# A minibinder against an ABC transporter inner-membrane component

## The starting design

The target is an ABC transporter inner-membrane component, or possibly one domain of it, and the binder has 94 residues. All structures and outcomes described here are computed, and none has been measured.

Target sequence: MNDFFLYLPDFARALGVTLGISMSAALIGAGAGFMLQALCRHHSWLYWPWRTYVWIIRGTPYLAQLAVFYFGLPAIGVTLTAVEATVLSLAIYSSAYFGEIFRTAWKSIGQGQLEAAQVHDISAWKSFWHIQTPQALRFSLPLLGNQFILTIKESAVASIITVPELTMTTGQIVANTYTYIVPYTLLILSYWLLAQGISVSVRLLSRQAVEG

Starting binder: MELVGIEIDDDGKITFYYEYDDDDDDDDSYDVVVEMNYSVDYDDDHRKVKMTITYYINDGDYILTIEFDAIIDDDGRVIESEIEIEFEVDDDDN

Here is the predicted structure of the unmutated complex.
Amino acid sequence: MNDFFLYLPDFARALGVTLGISMSAALIGAGAGFMLQALCRHHSWLYWPWRTYVWIIRGTPYLAQLAVFYFGLPAIGVTLTAVEATVLSLAIYSSAYFGEIFRTAWKSIGQGQLEAAQVHDISAWKSFWHIQTPQALRFSLPLLGNQFILTIKESAVASIITVPELTMTTGQIVANTYTYIVPYTLLILSYWLLAQGISVSVRLLSRQAVEG
Amino acid sequence: MELVGIEIDDDGKITFYYEYDDDDDDDDSYDVVVEMNYSVDYDDDHRKVKMTITYYINDGDYILTIEFDAIIDDDGRVIESEIEIEFEVDDDDN
């Protein structure tokens, strides 16, 4: 009889690692995606470099991107730890997806609101930060949450380079004990709990945004 | 492209399944299957790693193979690496 509680500390640590790398990468990626889209909105010639960037990122499996950062960069003298390579590559990977969410959200802003800001002599900078961005964020909030959940799932690929996240921990237990049911059940529950936590957070933030 | 599955077999071979769905109405869309072979030789202070990533594009019509040979220290940093890339067009005439 395998004890469900025997593996629980290992999964708790691994859950912390998964959340840490995923949140770091998602925050950096969302920030980068937001800023790149803010630049594209003010400089129309940047749209085509952005589309090329998105096309390359979405057309390439994350595994290949991770491998380039961890194994490829040392060829030119840049060495990263497994965690650093994961966070950086996952941030870049997710920035294309987050940026597209923001682009769609900003396209949904009504022209009349922009014209009202101009009539009140509001600068482009103030309009962007005080009028456009709050509306774009409110509109995009459920999509951002969903993208964050997808980023968590992609973080499982970091098990390849031995980051001690949820998938790696499961594989080690299976290899050491030759048991499958309890380790994989804990893995599924752990990812499910992370996804539920993000979904609840999105619902709570959405209620506040609508009411405020 | 989204990761939809991971399989780990007894020999340490890891297979990643990616779904390419960038275009909903594209009947010419294709699946990409990514296999990864990862072997490690442990030393006292270093790990020697060989990682082979194989892409099977369009049911194996095109095969892209990327091979990494690396030496990794105890902190998980890559000290040395070599990269080999091979691209094959299928030989389904066999």

The binder lays its β-strands across a largely helical, hydrophobic surface. On one side, binder Met1, Tyr18, Val34 and Tyr55 gather around the target's loop residue Pro61. In the middle, binder Phe16 and Ile53 meet target Leu63. On the other side, binder Val49, Met51, Phe68 and Ala70 surround target Phe71, and binder Ser81 hydrogen-bonds to that residue's backbone.

Each trial alters the binder and is compared with the parent sequence, meaning the best design up to that point.

## The Phe71 side and the binder's loops

Trial 1 combines p.Asp26Pro + p.Tyr42Asp + p.Phe68Leu. Asp26 and Tyr42 lie in loops with no lasting target contact, while Phe68, on strand 5, rests against target Ala67 and Phe71. With the binder so modified, its predicted affinity rises, and all three changes are carried forward.

Leu68 touches target Ala67 and Val68, and both loop positions remain free. The pose also shifts: binder Met1 gives up its backbone hydrogen bonds to target Arg58 and Tyr93 and meets target Trp55. A smaller aliphatic side chain may fit the helix better, but this trial cannot apportion the credit.

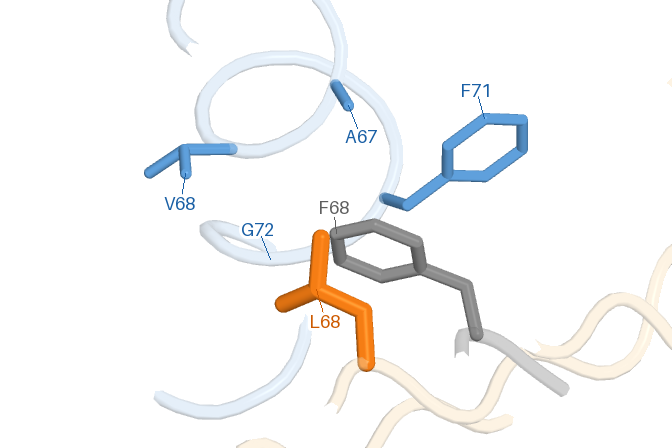
The p.Phe68Leu change beside target Ala67, Val68, Phe71 and Gly72, with the old side chain gray, the new one orange and target residues blue. The close-ups each come from a single predicted structure, whose polar contacts are dashed; the description keeps to bonds found in a majority of the models.

Trial 2 is p.Ser81Arg. Ser81, on strand 6, hydrogen-bonds to the backbone of target Phe71 and nestles against target Pro74 and Ala75. With this change, the binder is predicted to grip the target far worse, and the parent sequence stays. No reliable pose emerges. A long, charged side chain probably cannot fit where serine's small hydroxyl reaches the backbone.

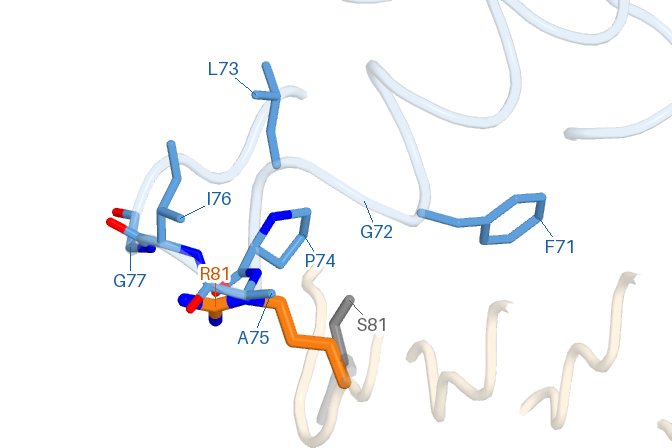
The p.Ser81Arg variant laid onto the earlier pose, near target Phe71, Gly72, Pro74 and Ala75.

Trial 3 is p.Asp28Val, at a loop position with no persistent target contact. The mutant should bind more avidly than the parent sequence, and replaces it. Val28 makes no persistent contact here either, so the interface does not explain the gain. Removing a charge from a very acidic loop may alter that loop's preferred shape.

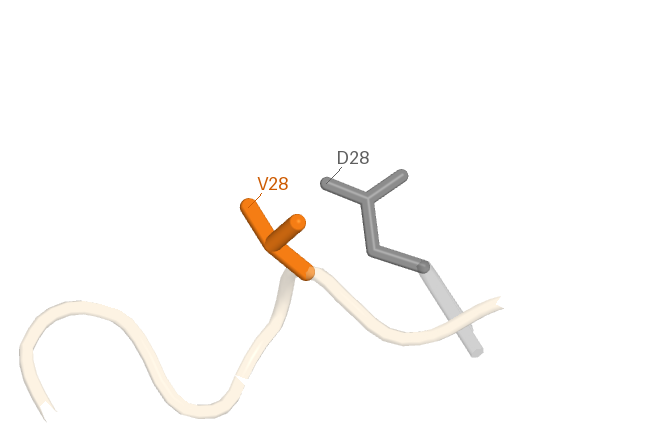
The p.Asp28Val change, with no target residue close enough to draw.

Trial 4 is p.Gly76Thr. This loop glycine hydrogen-bonds through its backbone to target Tyr70. The resulting complex is likely about as tight as before, and the change is not kept. Thr76 preserves the bond, and binder Val78 gains contact with target Phe71. A backbone interaction needs no particular side chain, which may explain the tolerance.

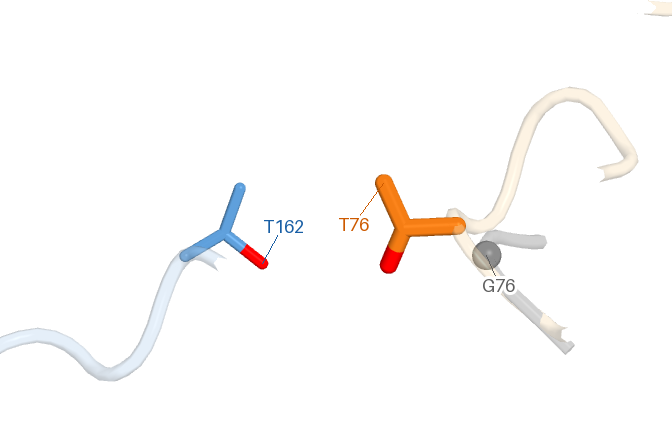
The p.Gly76Thr change near target Thr162.

## The strands facing Pro61 and Leu63

Trial 5 combines p.Tyr18Phe + p.Ile53Thr + p.Tyr55Phe. Tyr18, on strand 2, lies against target Gly59 and Pro61. On strand 4, Ile53 touches target Ala64 and Tyr55 hydrogen-bonds to target Thr60. Together the changes sharply weaken predicted affinity and are discarded.

The variant has no dependable pose. Both tyrosines lose their hydroxyls, presumably costing the bond to target Thr60, while threonine brings polarity to a nonpolar contact. Any of these could be responsible.

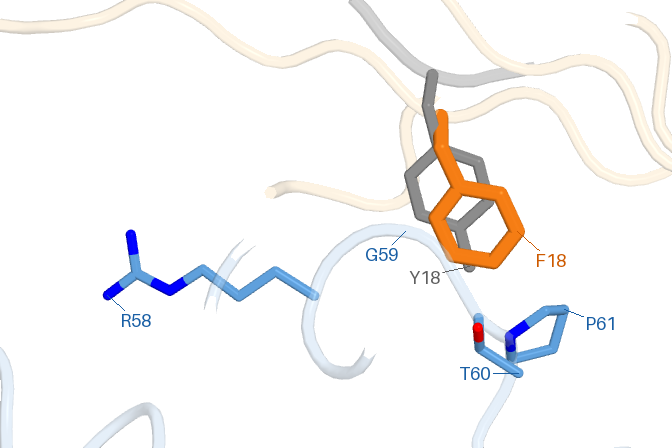
The p.Tyr18Phe change, with the variant laid onto the earlier pose, beside target Arg58, Gly59, Thr60 and Pro61.

Trial 6 is p.Ile14Met, on strand 2, where isoleucine only grazes target Leu63. Predicted association is on par with that of the parent sequence, which is retained. The longer methionine makes fuller contact with target Leu63, but this apparently adds little.

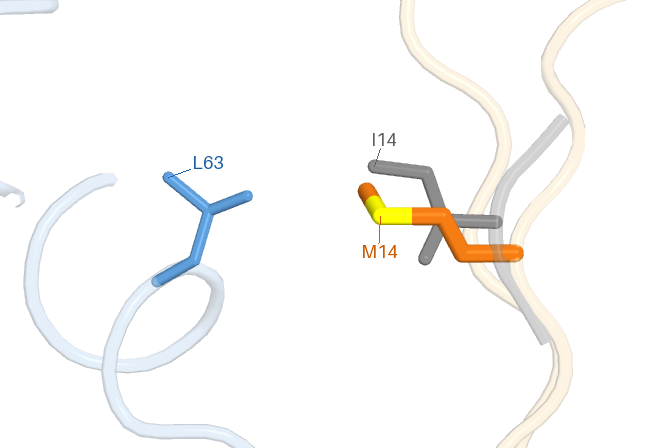
The p.Ile14Met change beside target Leu63.

Trial 7 pairs p.Val34Leu + p.Ile72Val. Val34, on strand 3, touches target Pro61, and Ile72, on strand 5, touches target Phe71. The modified binder's computed affinity falls, so neither change is kept.

Both new residues retain those partners, but binder Tyr18 loses target Pro61. The larger leucine may crowd the tyrosine, or the shorter valine may cover target Phe71 less well.

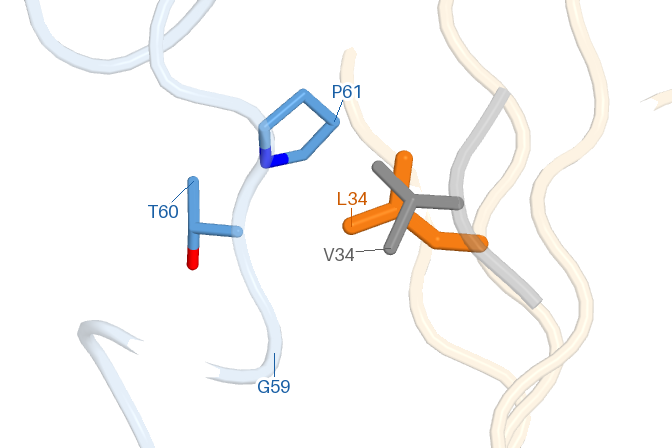
The p.Val34Leu change beside target Gly59, Thr60 and Pro61.

## Strands 3 to 5 and a nearby loop

Trial 8 combines p.Tyr30Leu + p.Ile57Phe + p.Ala70Leu. Tyr30, on strand 3, both lies against and hydrogen-bonds to target Trp55. Ile57, on strand 4, has no regular partner, and Ala70, on strand 5, meets target Phe71. This binder is expected to hold the target much less well, and it is dropped.

No pose can be assigned with confidence. Leucine at position 30 has neither a ring nor a hydrogen-bonding group, and leucine at position 70 may overfill the space beside target Phe71. The larger Phe57 could also disturb the fold, and these effects cannot be separated.

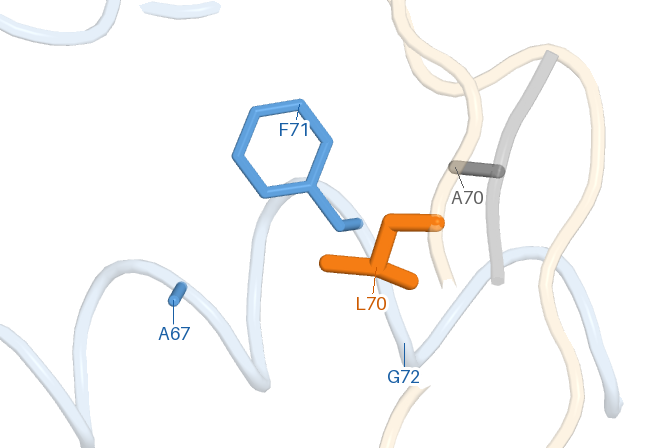
The p.Ala70Leu change, with the variant laid onto the earlier pose, near target Ala67, Phe71 and Gly72.

Trial 9 pairs p.Asp23Phe + p.Leu68Ile. Asp23 is a loop residue without a stable partner, and Leu68 sits against target Ala67 and Val68. The mutant should bind less avidly than the parent sequence, which stands.

Phe23 merely brushes target Arg51. Ile68 leaves target Ala67, touching target Val68, Phe71 and Gly72, and binder Tyr30 loses its hydrogen bond to target Trp55. Isoleucine's branching near the backbone may suit this site poorly, although the loop change could equally be the cause.

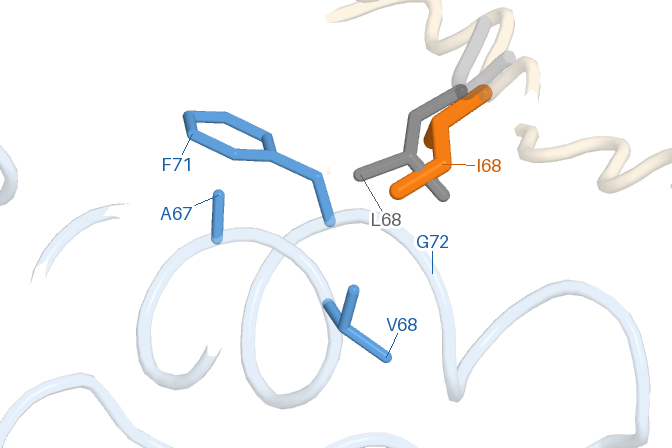
The p.Leu68Ile change among target Ala67, Val68, Phe71 and Gly72.

Trial 10 is p.Leu68Arg, again replacing the leucine that touches target Ala67 and Val68. The complex is likely far looser, and Leu68 stays. The prediction yields no credible pose, probably because this nonpolar patch offers nothing to compensate a buried charge.

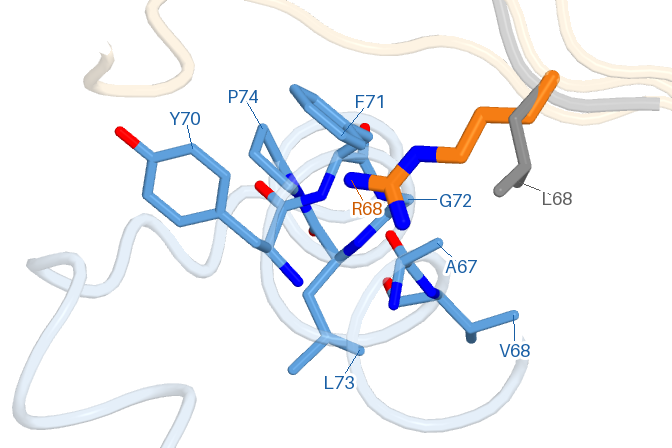
The p.Leu68Arg variant laid onto the earlier pose, near target Ala67, Val68, Tyr70 and Phe71.

Trial 11 pairs p.Val40Thr + p.Leu64Ile, on strands 3 and 5, where neither residue has a consistent target contact. The pair improves predicted affinity and enters the parent sequence.

The new residues also stay clear of the target. Elsewhere, binder Met1 moves from target Trp55 to Thr60 and Pro61, binder Phe16 moves from target Pro61 to Leu63, and binder Tyr18 loses target Gly59. Threonine and isoleucine both favor β-strands, so an indirect effect through the sheet is plausible, though neither change is tested alone.

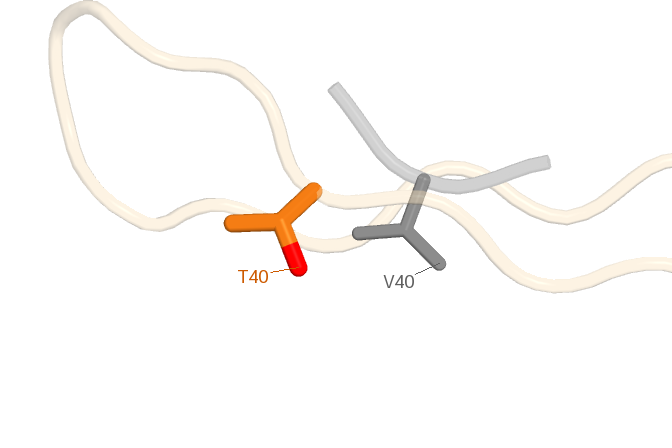
The p.Val40Thr change, with the old binder laid onto the new pose and no target residue close enough to draw.

## The surface from Trp55 to Pro61

Trial 12 is p.Tyr30Trp. In the current pose, Tyr30 touches target Gly59 and hydrogen-bonds to its backbone. Association is predicted to be favored over that of the parent sequence, and Trp30 is adopted.

Tryptophan keeps both interactions and also lies against target Trp55, so its broader ring seems to add coverage while still donating a hydrogen bond. Binder Asp22 gains a salt bridge to target Arg51 and a hydrogen bond to target Trp55. Binder Asp24 comes near the like-charged target Glu100, evidently at a tolerable cost.

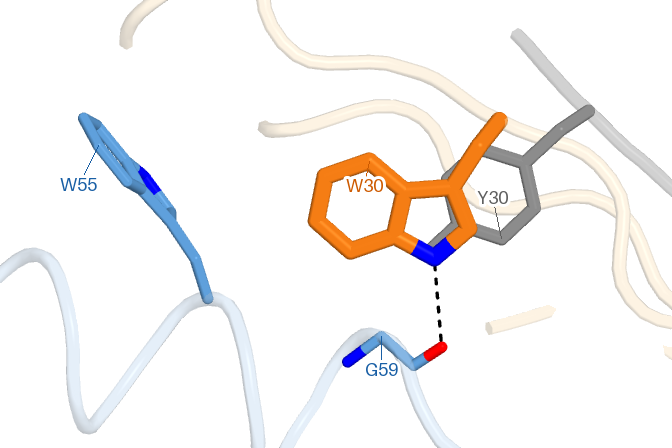
The p.Tyr30Trp change beside target Trp55 and Gly59.

Trial 13 is p.Val32Asn, on strand 3, where valine rests on target Pro61. Predicted affinity falls steeply, and the change is rejected.

Asn32 leaves the proline and only skims target Gly59. Binder Val34 and Met36 pick up contacts, but binder Asp22 and Asp24 lose their salt bridges to target Arg51, and the Asp22 hydrogen bond goes too. A polar amide is probably a poor partner for the proline ring, and the disturbance appears to spread to the loop.

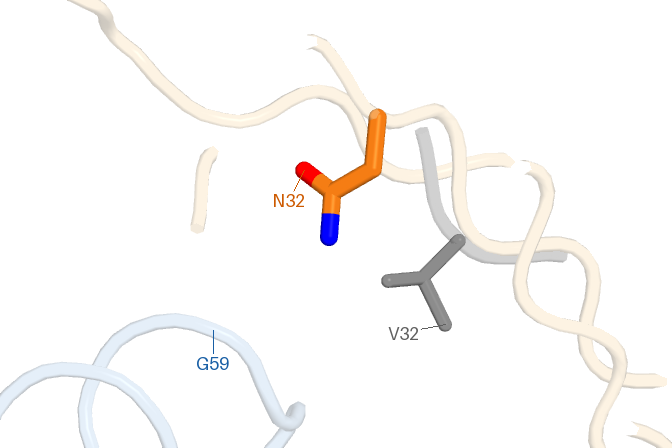
The p.Val32Asn change near target Gly59, with the old binder laid onto the new pose.

## The Arg58 side and the Phe71 side

Trial 14 pairs p.Tyr20Lys + p.Ser81Gly. Tyr20, on strand 2, covers target Arg58 and Gly59. Ser81 now hydrogen-bonds to the backbones of target Phe71 and Ala75 and touches target Pro74 and Ala75. The binder's modelled grip is worse, and the parent sequence is unchanged.

Lys20 finds no lasting partner, Gly81 keeps only glancing contacts, and the binder's salt bridges to target Arg51 disappear. Lysine may be repelled by the nearby arginines, and glycine lacks serine's hydroxyl. Either could account for the decline.

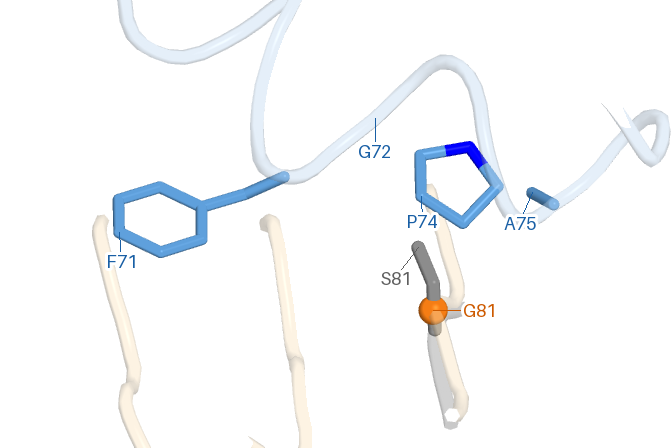
The p.Ser81Gly change beside target Phe71, Gly72, Pro74 and Ala75.

Trial 15 is p.Leu68Phe, restoring the starting residue in place of the leucine against target Ala67 and Val68. The mutant should bind less avidly than the parent sequence, so leucine remains.

Phe68 keeps both partners and adds target Phe71 and Gly72, yet the salt bridges from binder Asp22 to target Arg51 and from binder Asp24 to target Arg103 are lost. The bulkier ring may nudge the binder out of position. This single reversal supports a role for Leu68 in trial 1, albeit in a different background.

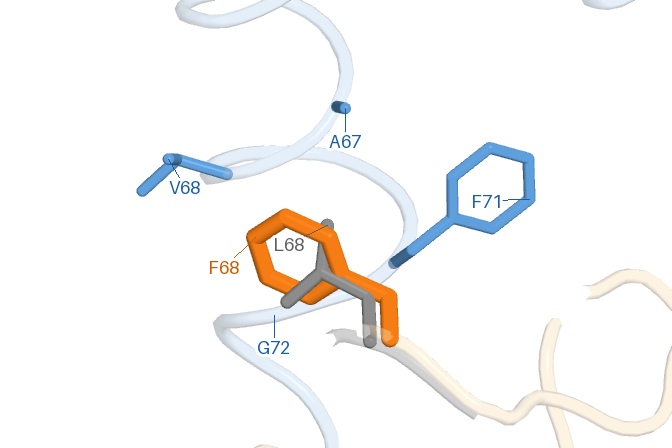
The p.Leu68Phe change among target Ala67, Val68, Phe71 and Gly72.

## The resulting interface

The best design is that of trial 12, carrying p.Asp26Pro + p.Asp28Val + p.Tyr30Trp + p.Val40Thr + p.Tyr42Asp + p.Leu64Ile + p.Phe68Leu. It is predicted to bind far better than the starting design, with a confidently modelled interface in which binder Val28 now also touches target Trp55.

Final binder: MELVGIEIDDDGKITFYYEYDDDDDPDVSWDVVVEMNYSTDDDDDHRKVKMTITYYINDGDYIITIELDAIIDDDGRVIESEIEIEFEVDDDDN

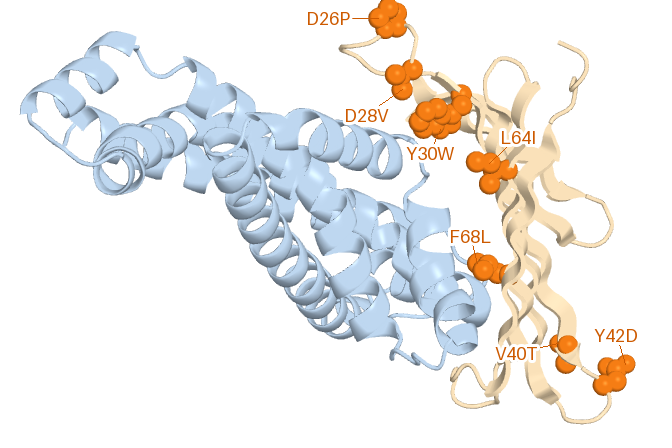
The final complex, with the target pale blue, the binder pale orange and side chains that differ from the start as orange spheres.

## What the target wants

The predictions favor a closely fitted nonpolar sheet with hydrogen bonds at its margins. The clearest preferences are at four binder positions: tryptophan at 30, spanning target Trp55 and Gly59; nonpolar valine at 32, against target Pro61; medium-sized leucine at 68, against target Ala67 and Val68; and small, hydrogen-bonding serine at 81, beside the backbone of target Phe71 and Ala75.

Binder Tyr18, Tyr20 and Tyr55 along target Arg58 to Pro61, Ile53 at target Ala64, and Ala70 and Ile72 at target Phe71 also look worth keeping, although they are altered only in combinations. Salt bridges from binder Asp22 and Asp24 to target Arg51 and Arg103 accompany the best design but are not tested directly. Binder positions 14 and 76 tolerate the substitutions tried, and positions away from the interface can still matter.

The predictions disfavor arginine at binder positions 68 and 81, a polar amide at 32, and an aromatic ring at 68, where extra contacts come with a weaker modelled complex.